The chemical problem at this site is to cover exposed nonpolar groups without stranding the polar ones among them. The target, the ethyl tert-butyl ether degradation protein EthD from Haliscomenobacter, presents helices and strands on which aromatic and aliphatic side chains lie beside acids and amides. The binder is a 92-residue minibinder. All structures and binding outcomes here are computed, and none comes from an experiment.

Target sequence: MYQLIFLYPPPADVEQFEADFAAHLVLLHEKAGIPAASKPYTLTKFMPTPDGALVYYLMLTLHFESAEALDAAAESKAMQEVGTDVYRISTGGVPAILMGNTE

Starting binder: GEIEGMKVSKKKYRKYLEKAGLAPAVVEGLMAAAEQLAALKGISPEELIRSVAVRLDPDNAKDTSPPEFFARIAFKISYLYAKTAYEIQLAQ

This is the structural model for those sequences.
């Protein structure tokens, strides 16, 4: 299983970020044609380490059957539009974008 | 042939990312990403930005505003950097 991963730094205004991210997911579903009942992604909220450090607040992981499917999605017109919105909502700093696989 | 490429200085790239309404920290991170990927590919940041711009606008997509178009370039560069890093790790 292959992943395209978005890591969002801690926002100064968490409530505003949560609202923006909810709208971002609506945009993702609309542009990528994802049915409401289908979630080809997971969301992970991070807990601080015991020393209180928090490098990222939220991780969005998009799941793909193959590297080719991941590439096609990442190169798509839909992802070009959604990708711009990633930068709009990431008020805590530039998000990390990562590619990986789960063995 | 290659005399009619889009000319994009680093100053112009930054200006349009700022005009897209992105937070200053995001703009700086995107500027750094373009420099890092360009270095990995052995080309200038300006050459990288131009090559990506041509790929995104093959047929005069004139209905796209410059700030929005440059934000799309920035996303494509960030993805290409992630892909390049992943491929380097697999080779090791």

Initially, the binder's fourth helix supplies most contacts, while its second helix and a nearby loop gather around target Tyr87. Each mutant is built on, and compared with, the best binder so far, called the template.

## Mutant 1: positions 22, 56 and 76

With p.Leu22Val + p.Leu56Tyr + p.Lys76Val, predicted binding is essentially unchanged. Binder Val22 packs against target Tyr87, as leucine does. Position 56 moves from target Gln80 to Glu75, while position 76 trades its salt bridge with Glu75 for packing on Gln80. Gains and losses may cancel, and the template stays.

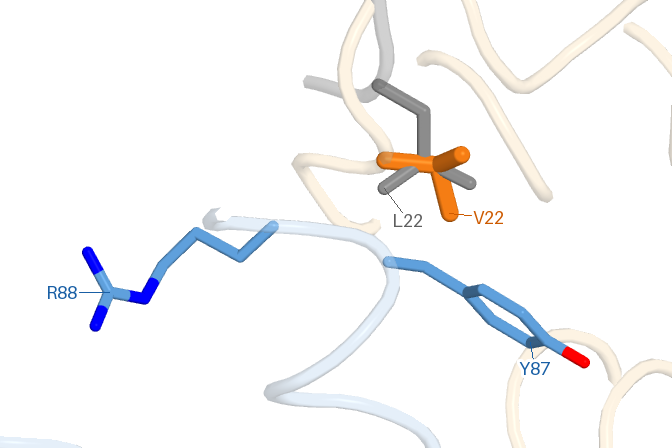
The p.Leu22Val mutation beside target Tyr87 and Arg88, with the old side chain gray, the new one orange and target residues blue. Only one of the repeated predictions is pictured each time, with dashes for its possible hydrogen bonds; the text goes by what most predictions agree on, which may be fewer bonds.

## Mutant 2: an acid at 22

The mutation p.Leu22Glu brings a large predicted loss. This loop position still meets target Tyr87, but now with a carboxylate, which is probably costly to strip of water beside an aromatic ring. Farther away, binder Ala82 and Tyr86 lose contact with target Leu98 and Gly100, respectively.

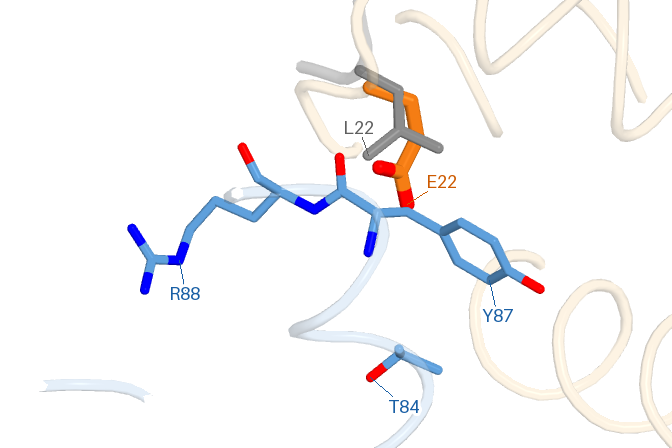
The p.Leu22Glu mutation with target Thr84, Tyr87 and Arg88.

## Mutant 3: positions 26, 75 and 76

Predicted binding is far weaker for p.Val26Trp + p.Phe75His + p.Lys76Arg. No reliable binding arrangement emerges, so the new contacts are unknown. In the template, Val26 fits against target Tyr87, Gly93 and Val94, and Phe75 covers a largely nonpolar patch. Tryptophan may crowd the first site and histidine may be too polar for the second, but neither is tested alone.

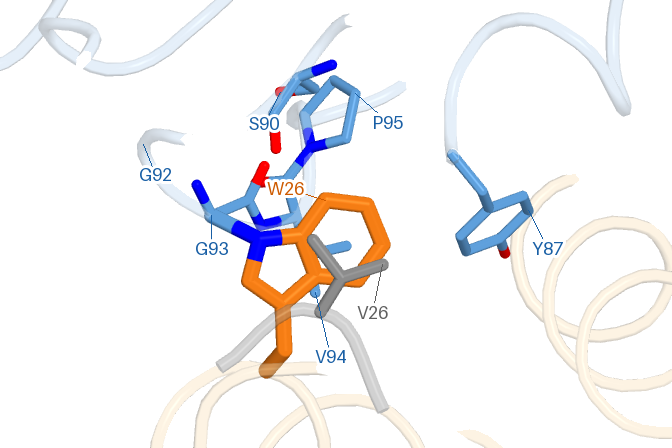
The p.Val26Trp mutation near target Tyr87, Gly93 and Val94.

## Mutant 4: an acid at 71

On its own, p.Ala71Asp is computed to be unfavorable. This fourth-helix position touches target Thr84 before and after, while binder Tyr79 loses target Leu4. Aspartate gains no salt bridge or hydrogen bond with the target, so its charge is probably an uncompensated cost.

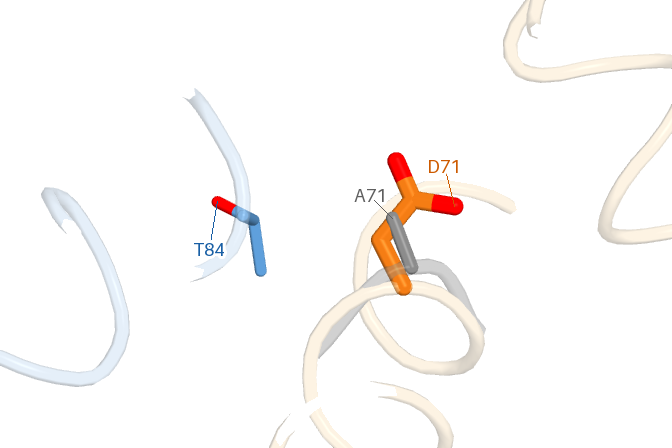
The p.Ala71Asp mutation beside target Thr84.

## Mutant 5: positions 25, 30 and 75

The combination p.Ala25Gly + p.Leu30Met + p.Phe75Tyr is expected to reduce affinity. Binder Tyr75 hydrogen-bonds to the backbone of target Ala74 and reaches Gln80, but gives up Phe6. Binder Met30 retains target Tyr87, and position 25 remains marginal. Glycine could loosen the second helix, although the cause is not isolated.

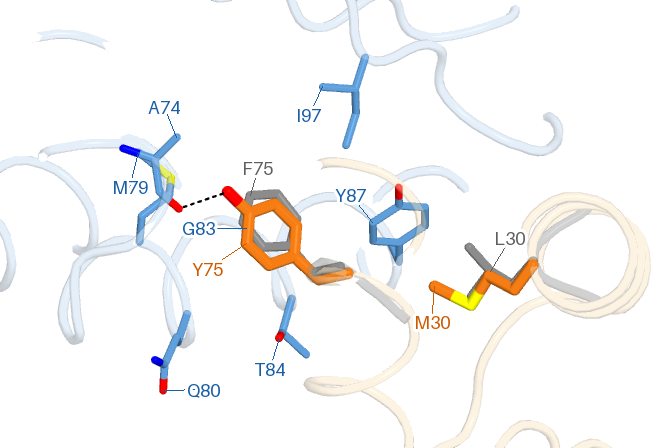
The p.Phe75Tyr and p.Leu30Met mutations with target Ala74, Met79, Gln80, Tyr87 and Ile97.

## Mutant 6: leucine at 85

For p.Ala85Leu, predicted binding is stronger, and this mutant becomes the template. Neither side chain at this fourth-helix position touches the target consistently, so contacts do not explain the gain. Leucine might improve packing within the binder.

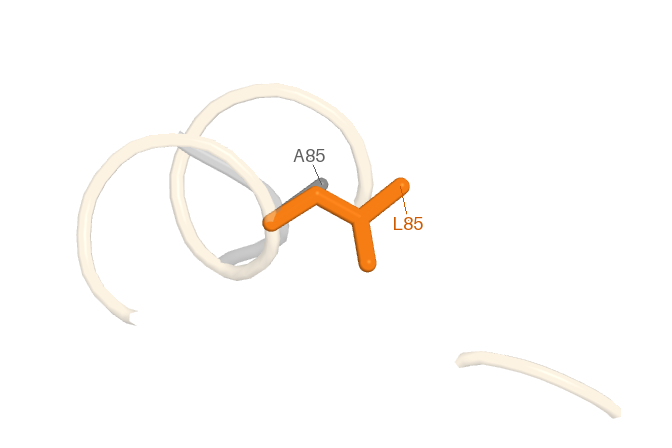
The p.Ala85Leu mutation, with no target residue near enough to draw.

## Mutant 7: positions 29, 30 and 79

A large predicted loss follows p.Gly29Phe + p.Leu30Gly + p.Tyr79Lys, and the complex cannot be modelled with confidence. The mutations add bulk where binder Gly29 grazes target Val94, remove the leucine covering target Tyr87, and put a charge where binder Tyr79 meets target Leu4, Leu70 and Ala74. Any of these could contribute.

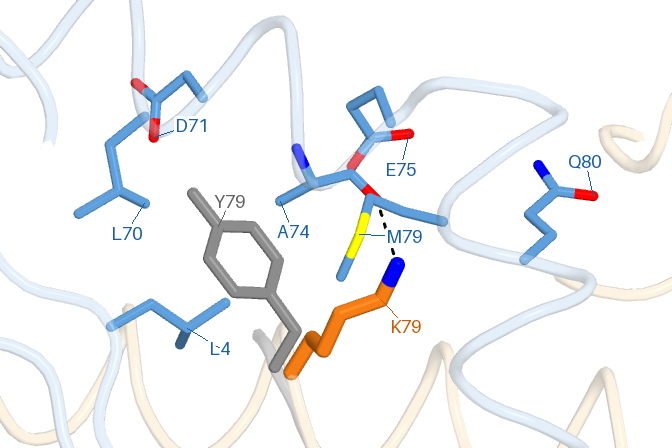
The p.Tyr79Lys mutation near target Leu4, Leu70, Asp71 and Ala74.

## Mutant 8: methionine at 29

Predicted binding is sharply reduced by p.Gly29Met. Unlike glycine, methionine packs against target Tyr87 and Val94, but binder Val26, Ala71 and Arg72 lose contacts with target Gly93, Thr84 and Gln80, respectively. A large side chain here may displace the second helix, which would also fit the preceding mutant.

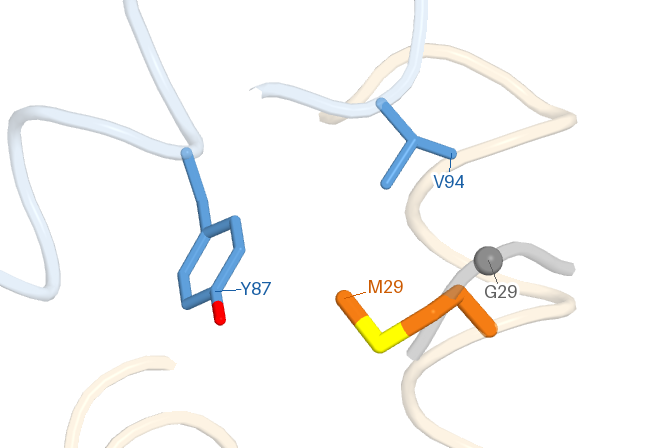
The p.Gly29Met mutation with target Tyr87 and Val94.

## Mutant 9: tyrosine at 22

The mutation p.Leu22Tyr leaves predicted binding about level. Tyrosine keeps the packing on target Tyr87, extends to Arg88 and hydrogen-bonds to the backbone of Thr84. The new bond may merely replace one with water. The template keeps leucine.

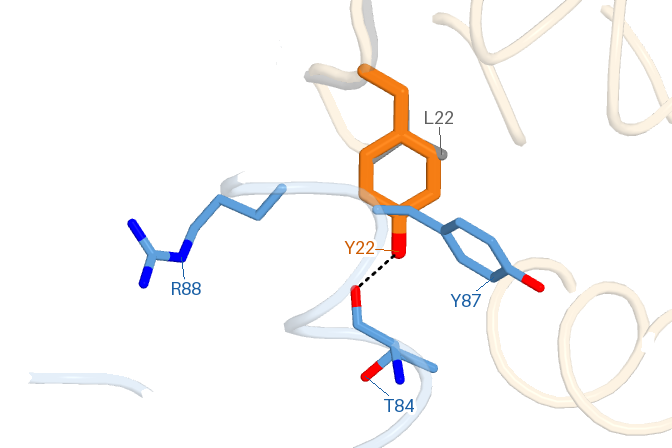
The p.Leu22Tyr mutation with target Thr84, Tyr87 and Arg88.

## Mutant 10: positions 22, 32, 64 and 76

Together, p.Leu22Tyr + p.Ala32Asp + p.Thr64Val + p.Lys76Asn give a predicted gain, and all are carried into the template. Binder Tyr22 repeats its contacts from the preceding mutant, and Asn76 replaces the salt bridge to target Glu75 with a hydrogen bond to Gln80. Positions 32 and 64 make no lasting target contact. Since Tyr22 alone is neutral, the gain presumably needs at least one other mutation.

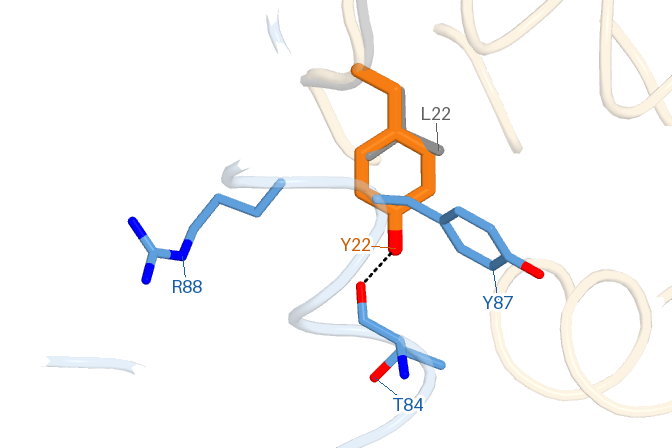
The p.Leu22Tyr mutation in this mutant, beside target Thr84, Tyr87 and Arg88.

## Mutant 11: positions 22, 83 and 86

The set p.Tyr22Ile + p.Lys83Tyr + p.Tyr86Phe is computed to be strongly unfavorable. Binder Ile22 retains only target Tyr87. Position 83 keeps target Met99 but loses its salt bridge to Asp71, and Phe86, lacking the hydroxyl, loses target Tyr2 and Asn101. The interface thins at both ends, and the share of each mutation is unknown.

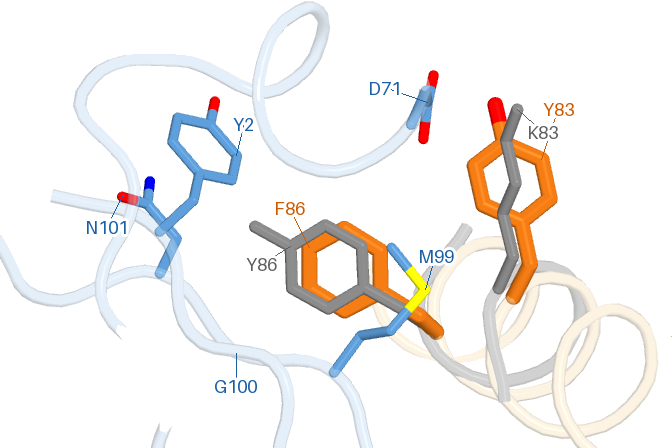
The p.Tyr86Phe and p.Lys83Tyr mutations with target Tyr2, Asp71, Met99, Gly100 and Asn101.

## Mutant 12: leucine at 79

With p.Tyr79Leu, predicted binding holds roughly steady. Leucine gives up the hydrogen bond to target Asp71, keeps Ala74 and adds Leu4 and Met99. Nonpolar packing seems able to substitute for the polar bond in this part of the fourth helix. Tyrosine stays in the template.

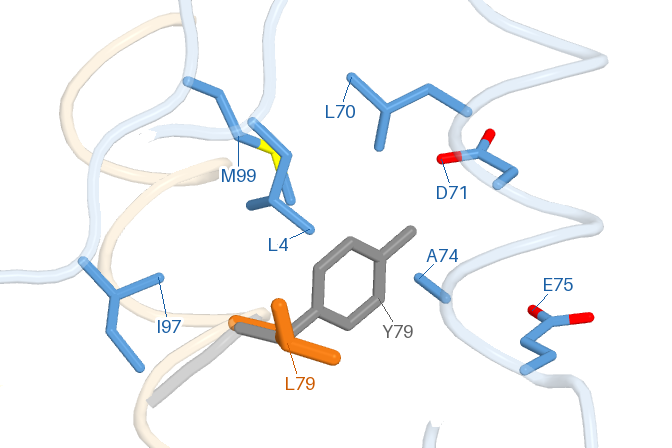
The p.Tyr79Leu mutation with target Leu4, Asp71, Ala74 and Met99.

## Mutant 13: valine at 74

The small addition p.Ala74Val is expected to reduce affinity greatly. Binder Ala74 only brushes target Tyr87, whereas valine packs against it, and binder Tyr22 loses its bond to the backbone of target Thr84. A branched side chain may crowd the ring, and valine also suits a helix less well than alanine.

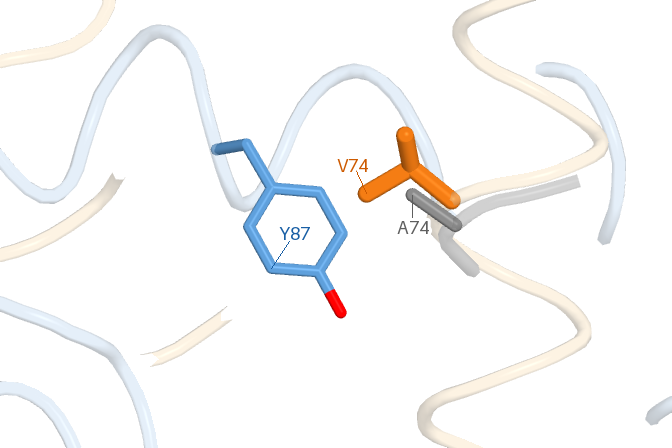
The p.Ala74Val mutation beside target Tyr87.

## Mutant 14: positions 26, 30, 76 and 82

Predicted binding is much weaker with p.Val26Gln + p.Leu30Phe + p.Asn76Met + p.Ala82Pro. Binder Gln26 gains hydrogen bonds to the target backbone at Tyr87 and Ser90, but Phe30 loses target Val94 and Met76 loses the bond to target Gln80. Position 82 shifts from target Ile97 and Leu98 to Met99, and binder Tyr86 slips off Met99 and Gly100. Proline could distort the fourth helix, though its effect is not separated from the others.

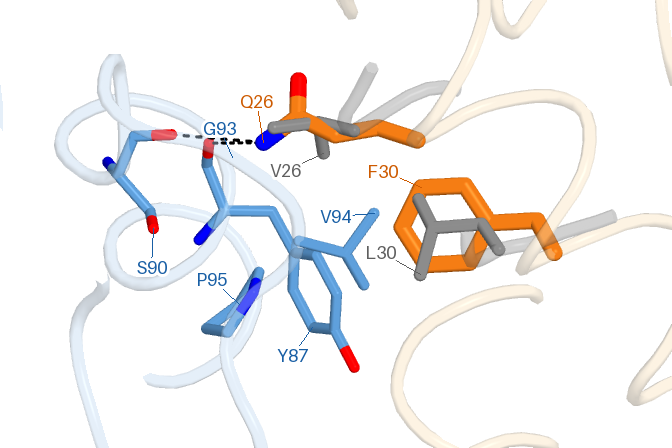
The p.Val26Gln and p.Leu30Phe mutations with target Tyr87, Ser90, Gly93 and Val94.

## Mutant 15: positions 60, 75 and 83

No appreciable change in predicted binding accompanies p.Asn60Leu + p.Phe75Tyr + p.Lys83Leu, so the template stands. Binder Tyr75 again trades target Phe6 for contacts including a bond to the backbone of target Ala74. Position 60 loses a faint contact with target Gln80, and Leu83 keeps target Met99 without the salt bridge. Thus Tyr75 and the loss of that bridge can be tolerated, at least in this combination.

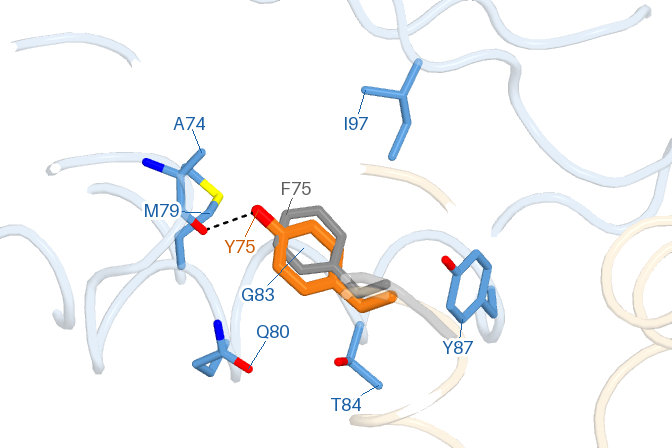
The p.Phe75Tyr mutation with target Ala74, Met79, Gln80, Tyr87 and Ile97.

## Mutant 16: positions 12, 23 and 61

Predicted binding is improved by p.Lys12Glu + p.Ala23Glu + p.Ala61Val, and this mutant becomes the template. Only Glu23, in a loop, touches the target steadily, making a new contact with Thr91. Binder Asn60 now reaches target Lys77, and the backbones of binder Ala74 and Phe75 hydrogen-bond to target Tyr87, while Tyr22 loses its bond to target Thr84. The binder may settle slightly differently, but no single mutation can be credited.

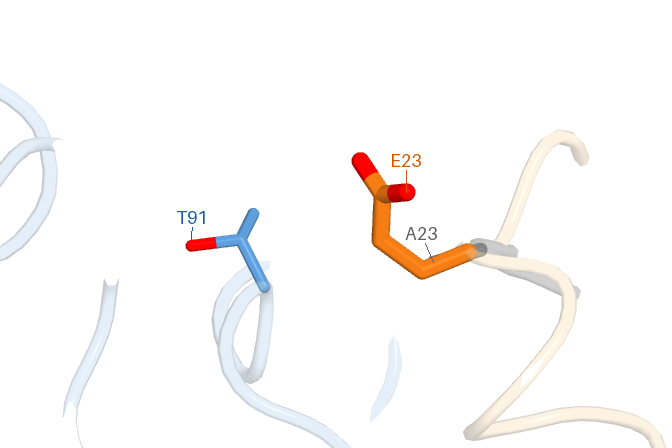
The p.Ala23Glu mutation beside target Thr91.

## What the target asks of a binder

The best design overall is mutant 16, with a confidently modelled interface and far stronger predicted binding than the start. It carries p.Lys12Glu + p.Leu22Tyr + p.Ala23Glu + p.Ala32Asp + p.Ala61Val + p.Thr64Val + p.Lys76Asn + p.Ala85Leu.

Final binder: GEIEGMKVSKKEYRKYLEKAGYEPAVVEGLMDAAEQLAALKGISPEELIRSVAVRLDPDNVKDVSPPEFFARIAFNISYLYAKTLYEIQLAQ

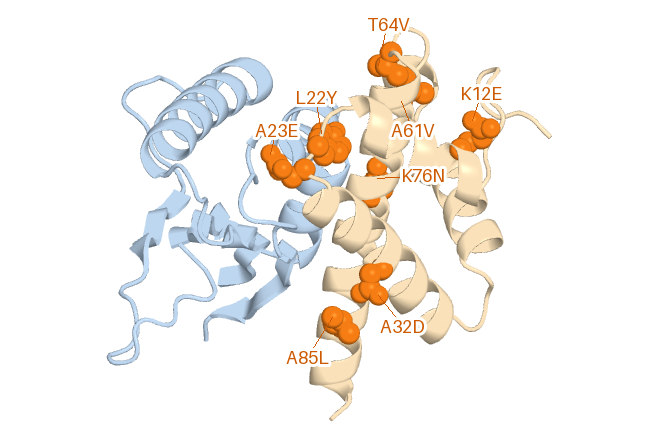
The whole final complex, with the target pale blue, the binder pale orange and side chains that differ from the start as orange spheres.

The predictions favor a close fit around target Tyr87, with leucine or tyrosine at binder position 22, aliphatic side chains at 26 and 30, and Ser78 as a hydrogen-bond partner. Nearby, they favor keeping binder Gly29, Ala71 and Ala74 small.

Along the fourth helix, the favored pattern is an aromatic ring at 75 over target Met79, Gly83 and Ile97, tyrosine or leucine at 79, and Ala82 and Tyr86 against the target strand from Ile97 to Asn101. Binder Asn76 and Lys83 supply polar links to target Gln80 and Asp71, though neither is shown to be essential. Leu85 is favored despite making no steady target contact.

The predictions argue against acids at binder positions 22 and 71, added bulk at 29 and 74 even when it creates contacts, and, less certainly, glycine or proline within the contacting helices.